# A minibinder on the surface of an SMI1/KNR4 protein

The binder covers a mixed surface of strands, loops and helices, where hydrophobic side chains lie alongside exposed backbone and charged groups. This surface belongs to the target, an SMI1/KNR4 family (SUKH-1) protein from Hyphomicrobiales, or possibly one domain of it.

Target sequence: MGYAQEMAGRLPPGMVLPSEFREAFDWMEAQDFFMPSGAFPGDKLGLLGSEDDVQAGLITAILFRVATPQQARDDGRAWFGDVVRNIEERLVPFARTGSDGSHAAFWLDDEGTQRIVHLGSEGLVCLLGQTPLDFLRLLAIGYEEISDEGLSQPTAPPRRSGRNLAFRAWVSDRFGVVIPETAAQILGDVPGEFDESSEDPFWCWVRKQQNARDNQEAGDIS

The starting design is a minibinder of 66 residues with three helices, the first of which lies along the target.

Starting sequence: YSNAFVLFVSKQEAAELYQLGEFDNEEDIEDFVKRYLEQFGVKKEDQEEMTKQAMDFMREFIKRMQ

Co-folded model of the target and the binder:
Amino acid sequence: MGYAQEMAGRLPPGMVLPSEFREAFDWMEAQDFFMPSGAFPGDKLGLLGSEDDVQAGLITAILFRVATPQQARDDGRAWFGDVVRNIEERLVPFARTGSDGSHAAFWLDDEGTQRIVHLGSEGLVCLLGQTPLDFLRLLAIGYEEISDEGLSQPTAPPRRSGRNLAFRAWVSDRFGVVIPETAAQILGDVPGEFDESSEDPFWCWVRKQQNARDNQEAGDIS
Amino acid sequence: YSNAFVLFVSKQEAAELYQLGEFDNEEDIEDFVKRYLEQFGVKKEDQEEMTKQAMDFMREFIKRMQ
Repeated sequence: MGYAQEMAGRLPPGMVLPSEFREAFDWMEAQDFFMPSGAFPGDKLGLLGSEDDVQAGLITAILFRVATPQQARDDGRAWFGDVVRNIEERLVPFARTGSDGSHAAFWLDDEGTQRIVHLGSEGLVCLLGQTPLDFLRLLAIGYEEISDEGLSQPTAPPRRSGRNLAFRAWVSDRFGVVIPETAAQILGDVPGEFDESSEDPFWCWVRKQQNARDNQEAGDIS
Repeated sequence: YSNAFVLFVSKQEAAELYQLGEFDNEEDIEDFVKRYLEQFGVKKEDQEEMTKQAMDFMREFIKRMQ
């Protein structure tokens, strides 16, 4: 069973592995861009480059692995307690993206649309593009990581050039797209942690769940 | 793999295991980190400092999650 098929098999019935992600996982597998997971024996972590690229600091520090249903449930409980019933059907982590503990996930919004979102360790949450291809373009820019610090400055280009060159060339050639210089050209405005006026759909959804959790805890007498 | 990358990966996988409820105490986390560094061939002379850095990260991570 190939890596893409294994990862897709972890998704709940209402989700699919986007075709662009299947192709990216196939690209990783064809070149053996993996490392073994120490936390999850038998799993492989997907990488945007070779071992040499890792050692040279030439790839974004992202580790691909789609969470199992149980892992998605446990992660969702950590974020939302028990407020979101069957959270593993709505929010599935697929990558650890930053040294601060941030990660990316597939998210089903209230209308049933599958999105790609940031779950930041400092509380920043947002969409990571409008499409799966937007997310691949974001990675192709070549930031060191996708973290709350970096996303708070989305108009800043990467501090160093030359990251993700093979992945960037592949995305550009395979999908016929232009890779912009900054995250802002893909993401637009990124909400701050306390930006009460944000219209980002994931930010709004998270705030609703957190408000419901706070009200439940304040009202829970028995 | 470079020490910097192994440290990054160990912290991310430790944080994930913590969020999944897999650790009972800080000693379990430290044992995981030490095993991880050994698994990926980090030289003995580097392991003490890298373990300290990962545990400093995990203590701050745990505070944020509380």

Every structure and outcome here is a model's prediction, not an experimental result. Each candidate adds one mutation to the baseline, the best design so far, and is compared with it.

## The first helix and its flanks

What is the predicted verdict on F8S? Strongly detrimental. In the binder's first helix, Phe8 rests against target Ala61, Leu63, Gly98 and Ser99, whereas serine finds no lasting partner. The small polar side chain probably leaves bare a patch that the ring covers, so Phe8 stays.

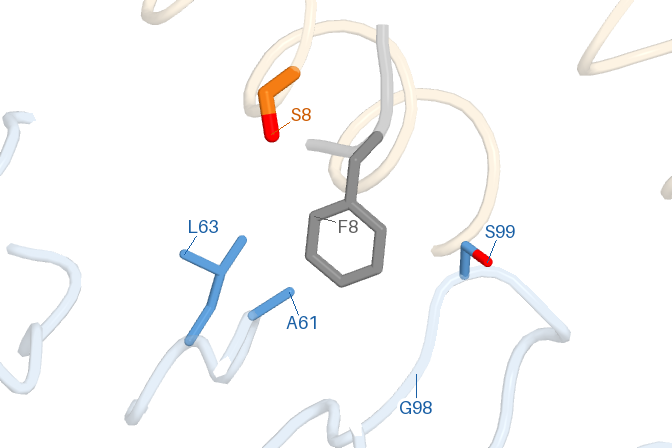
F8S beside target Ala61, Leu63, Gly98 and Ser99, with the old side chain in gray, the new one in orange and target residues in blue. In every panel, a dashed line is a polar contact in that particular model; some don't hold up in repeat predictions, and the text doesn't count them.

What consequence does Q39L have for predicted binding? Essentially none. Gln39, in the binder's second helix, only grazes target Ser37 and Gly38, and leucine only grazes Gly38. Such a marginal contact seems to care little whether the side chain is polar or hydrophobic. The baseline is unchanged.

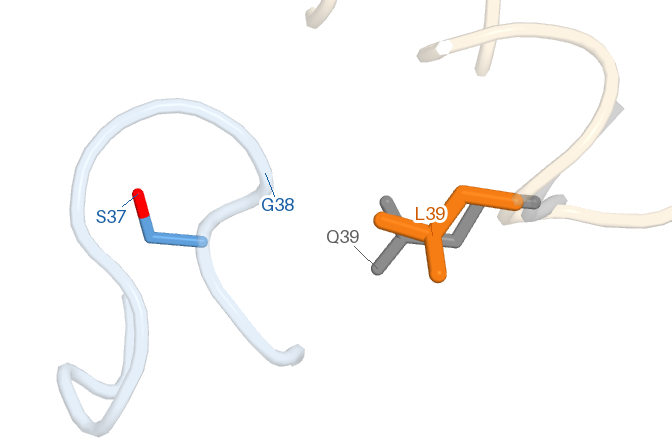
Q39L beside target Ser37 and Gly38.

Is the E13P candidate expected to bind the target worse? Yes, far worse. Binder Glu13 hydrogen-bonds to target Ser37 and to the backbone of Gly38 and Ala39, tying the first helix to a target loop. With proline, the binder cannot be placed reliably. Proline cannot supply those bonds and tends to distort a helix, and either effect could be responsible.

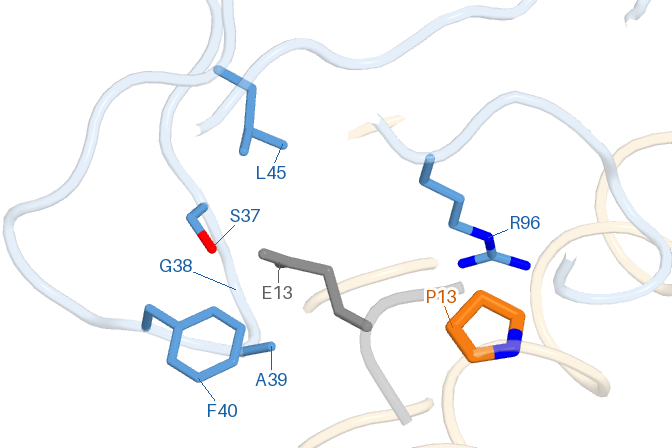
E13P with target Ser37, Gly38, Ala39, Phe40, Leu45 and Arg96.

Does S2Y bring about stronger binding than the baseline's? No, modelled binding weakens. Serine and tyrosine both touch target Gln55 from the start of the first helix. Nearby, however, binder Tyr1 and Phe5 lose target Met35, and Tyr1 picks up Ala56 and Gly57. The added bulk appears to shift this end of the binder.

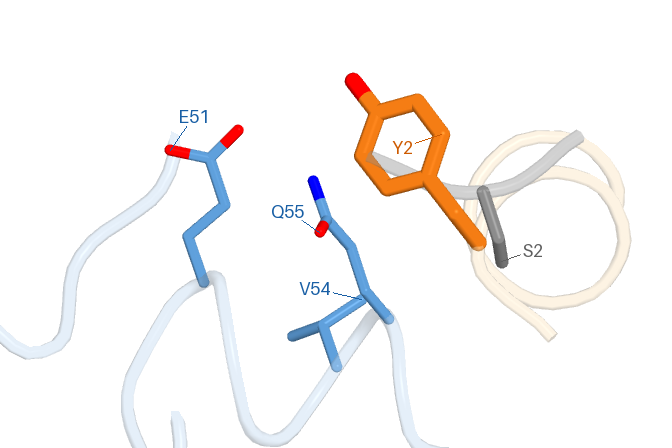
S2Y with target Glu51, Val54 and Gln55.

Is the F61Y candidate predicted to bind more strongly? No, it appears to bind more weakly. Phe61, in the binder's third helix, brushes target Asp100 and Gly101, while tyrosine keeps no persistent contact. The added hydroxyl may fit poorly here, though such faint contacts explain little.

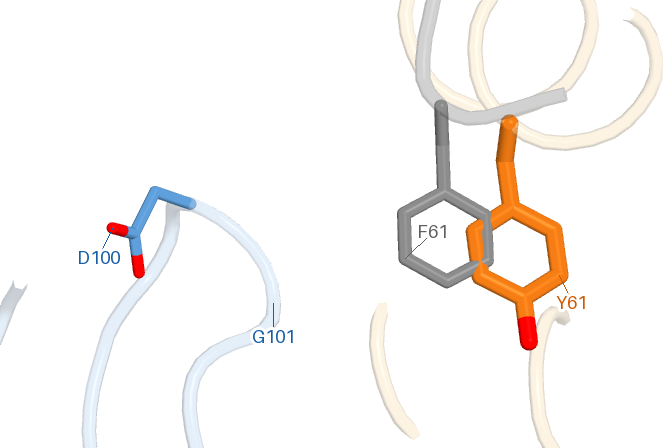
F61Y beside target Asp100 and Gly101.

## The rim of the interface

How do the predictions judge A4E? Beneficial, and this candidate becomes the baseline. Neither alanine nor glutamate holds a steady contact from this first-helix position, and the one gain is distant, between binder Leu20 and target Asp75. Glutamate near a helix's N-terminus can stabilize it, but the contacts do not establish a cause.

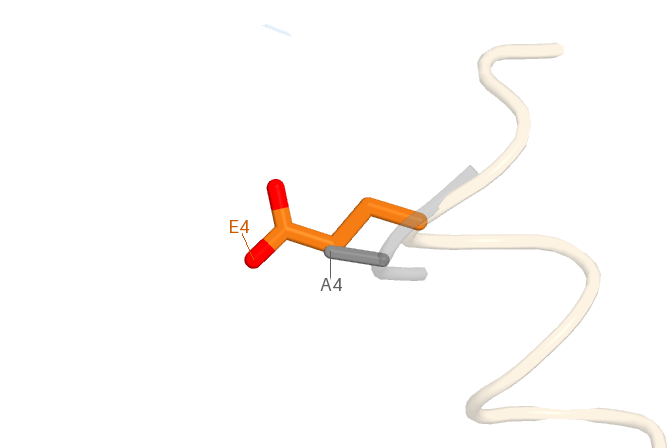
A4E, with no target residue near enough to be drawn.

What does E22K do to computed binding? Binding becomes weaker. Glu22 sits in a binder loop with no regular target partner. Lysine comes just within reach of target Asp74 without forming a salt bridge, while binder Gln12 loses its packing against target Arg96. A nearby opposite charge is apparently not enough, and Glu22 stays.

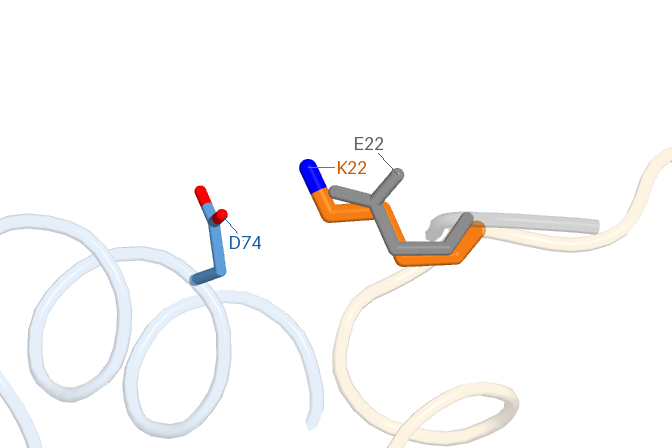
E22K beside target Asp74.

Is the Y1R candidate going to bind worse? Yes, much worse, by prediction. At the binder's N-terminus, Tyr1 lies against target Met35 and Glu51, and its backbone hydrogen-bonds to Glu51. Arginine forms a salt bridge with Glu51 but gives up that hydrogen bond and Met35. Farther along, binder Gln12 loses its bond to the backbone of target Ser99, so the new charge pair may come at the cost of how the helix sits.

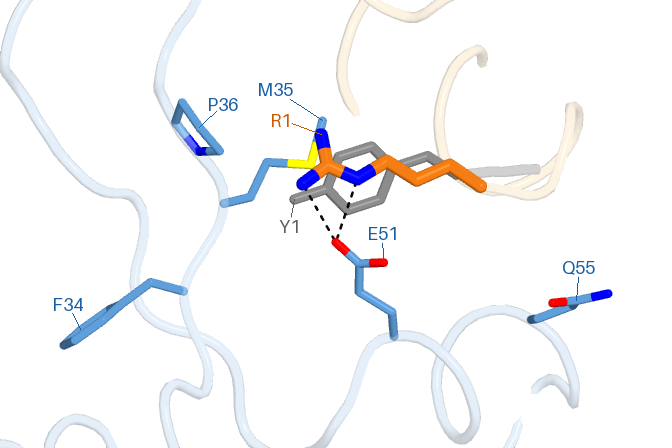
Y1R with target Phe34, Met35, Pro36, Glu51 and Gln55.

Does Q53M give stronger binding than the baseline's? No, predicted binding weakens. Neither glutamine nor methionine engages the target from this site in the binder's third helix. The bond from binder Gln12 to the target's Ser99 backbone disappears again, which suggests an indirect effect, but nothing local accounts for it.

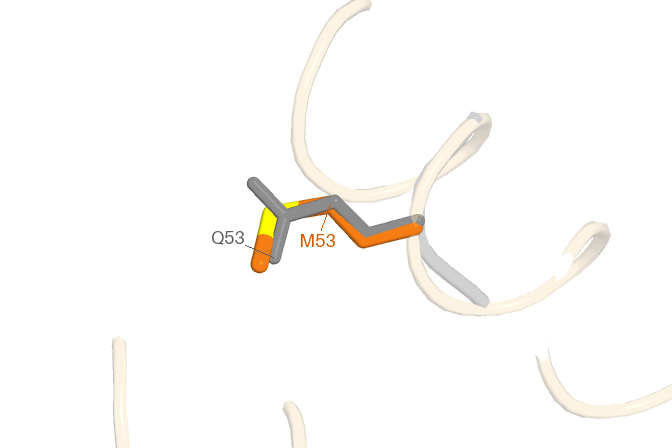
Q53M, with no target residue close enough to show.

Is the Y1T candidate predicted to bind more tightly? No, it appears to bind far more weakly. Threonine loses the contacts of binder Tyr1 with target Met35 and Glu51 and merely skims Gln55. Binder Gln12 also loses its bond to the target's Ser99 backbone. A short, branched side chain may be unable to hold the terminus against Glu51.

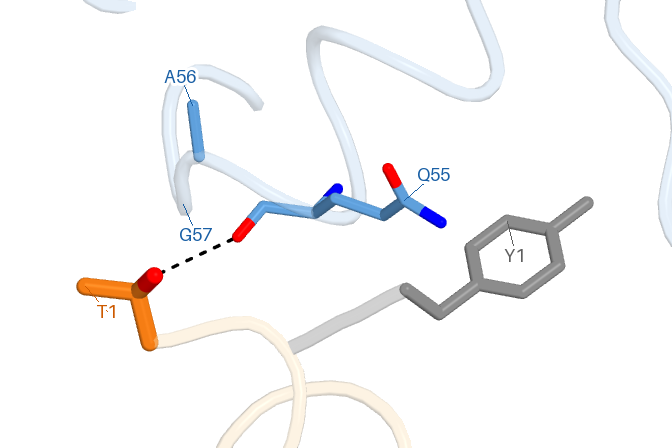
Y1T with target Gln55, Ala56 and Gly57, the old binder laid onto the new pose.

## Around target Phe40 and Gln55

What is the computed verdict on L17E? Severely detrimental. Leu17, in the binder's first helix, nestles against target Ala39 and Phe40, and the glutamate candidate has no dependable bound position. The likely reason is the cost of pressing a charge against a nonpolar patch that suits leucine.

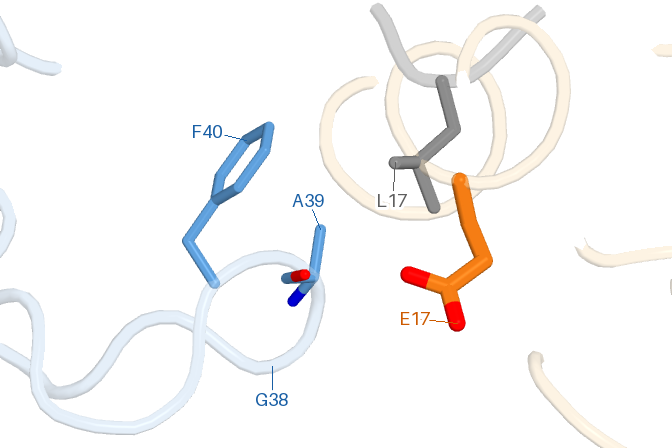
L17E beside target Gly38, Ala39 and Phe40.

What consequence does S2Y have now that the baseline carries A4E? Predicted binding becomes much weaker. Tyrosine makes fuller contact with target Gln55 than binder Ser2 does, but neighboring Tyr1 leaves target Met35 and Glu51 for Ala56 and Gly57. In both backgrounds, a large ring here seems to displace its neighbor.

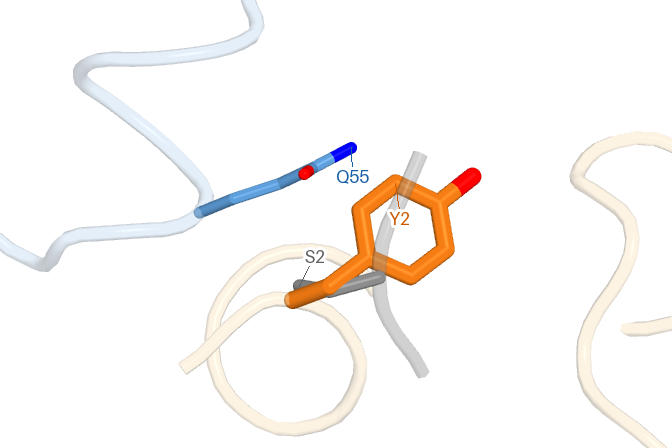
S2Y beside target Gln55.

Should the E16V candidate be expected to bind worse? Yes, by a wide margin. From the first helix, binder Glu16 leans on target Phe40 and Arg96 and forms a salt bridge with Arg65. Valine keeps the packing but loses the bridge, and hydrogen bonds from binder Gln12 to target Ser99 and from binder Gln19 to target Arg96 also go. This pair of arginines probably needs an acidic partner.

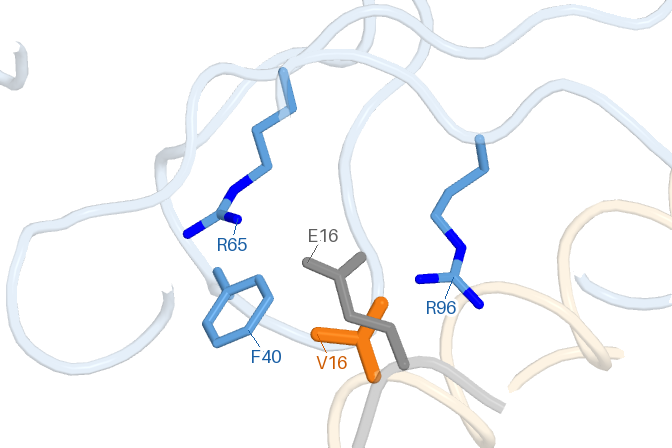
E16V with target Phe40, Arg65 and Arg96.

## The target's Met35 side and the binder's third helix

Does Y1M bring about stronger binding than the baseline's? Yes, stronger binding is predicted, and Y1M joins A4E in the baseline. Binder Met1 stays against target Glu51, which binder Phe5 now reaches too, and binder Gln12 gains hydrogen bonds to target Arg96. These gains may outweigh the losses, which include target Leu63 for binder Phe8 and Val9. Methionine gives up Met35 and the backbone bond to Glu51 just as arginine and threonine do, so those losses alone cannot explain the earlier results.

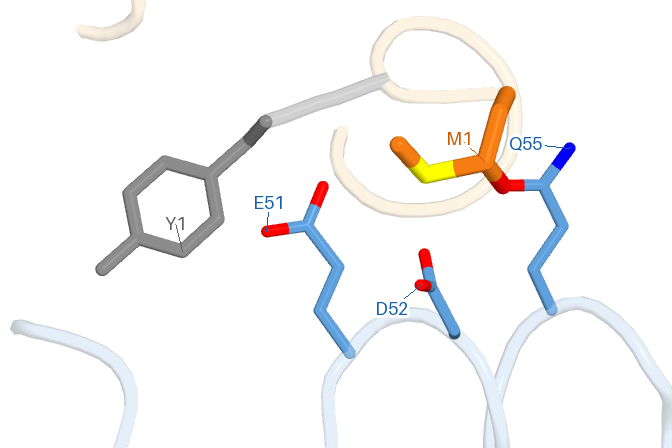
Y1M with target Glu51, Asp52 and Gln55, the old binder laid onto the new pose.

Is the V9H candidate predicted to bind more strongly? No, it appears far weaker. Val9, in the binder's first helix, sits against target Met35, and with histidine the binder's placement becomes uncertain. A larger, more polar ring plausibly crowds this hydrophobic spot, so valine is kept.

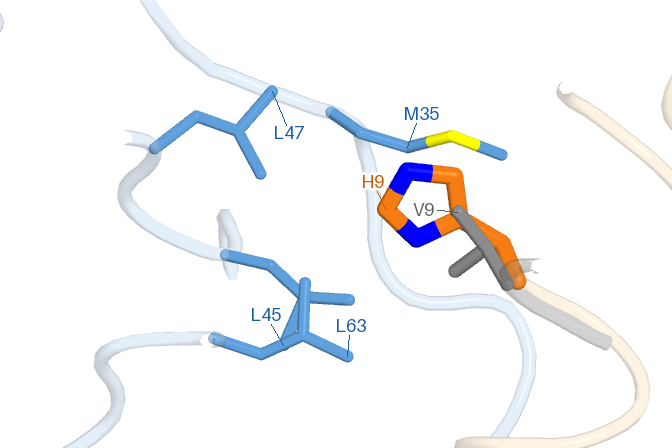
V9H with target Met35, Leu45, Leu47 and Leu63, the candidate laid onto the earlier design's pose.

What verdict does Q53K receive? Neutral, as modelled, so the baseline stands. Lysine, like glutamine, makes no sustained target contact from the third helix. A new hydrogen bond between binder Ser2 and target Glu51 brings no evident benefit. Given the result for methionine, this position may prefer a polar side chain.

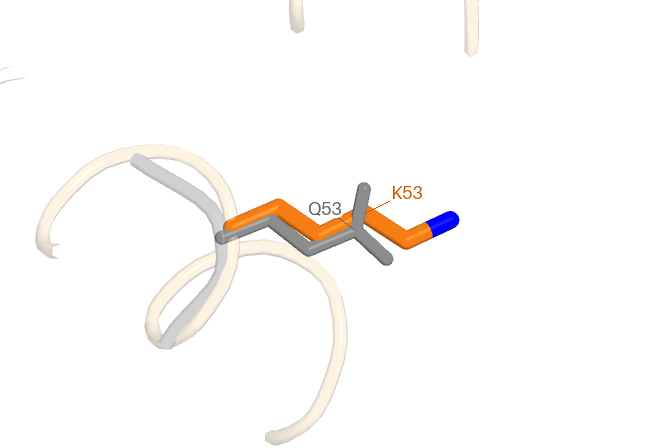
Q53K, with no target residue within drawing range.

## The whole interface

The best design overall carries A4E and Y1M. It is predicted to bind far better than the starting design, and its interface is modelled with confidence.

Final sequence: MSNEFVLFVSKQEAAELYQLGEFDNEEDIEDFVKRYLEQFGVKKEDQEEMTKQAMDFMREFIKRMQ

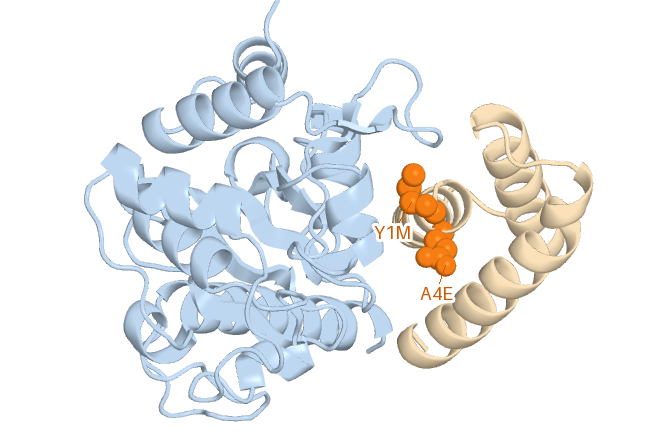
The final complex, with the target in pale blue, the binder in pale orange and the side chains changed by Y1M and A4E as orange spheres.

The predictions favor a first helix that combines hydrophobic packing with well-placed acids. On the binder, that means a large ring at Phe8, a compact nonpolar Val9 against target Met35, and a hydrophobic Leu17 against target Ala39 and Phe40. Binder Glu13 bonds to the target loop from Ser37 to Ala39, while binder Glu16 pairs with target Arg65 and, in the final design, Arg96. Each of these preferences rests on a single replacement. Binder Phe5, Gln12, Gln19, Leu20 and the second helix's Phe32, Tyr36 and Phe40 also make contact, though no candidate tests them.

At the binder's edges, the predictions favor flexible, uncharged Met1, small Ser2, Phe61 without an added hydroxyl, and acidic Glu4, which meets target Gln55 in the final complex. They disfavor proline at position 13, polar or charged replacements at 8, 9 and 17, and loss of the acid at 16. They also count against arginine or threonine at position 1, a bulky ring at 2, lysine at 22 and methionine at 53.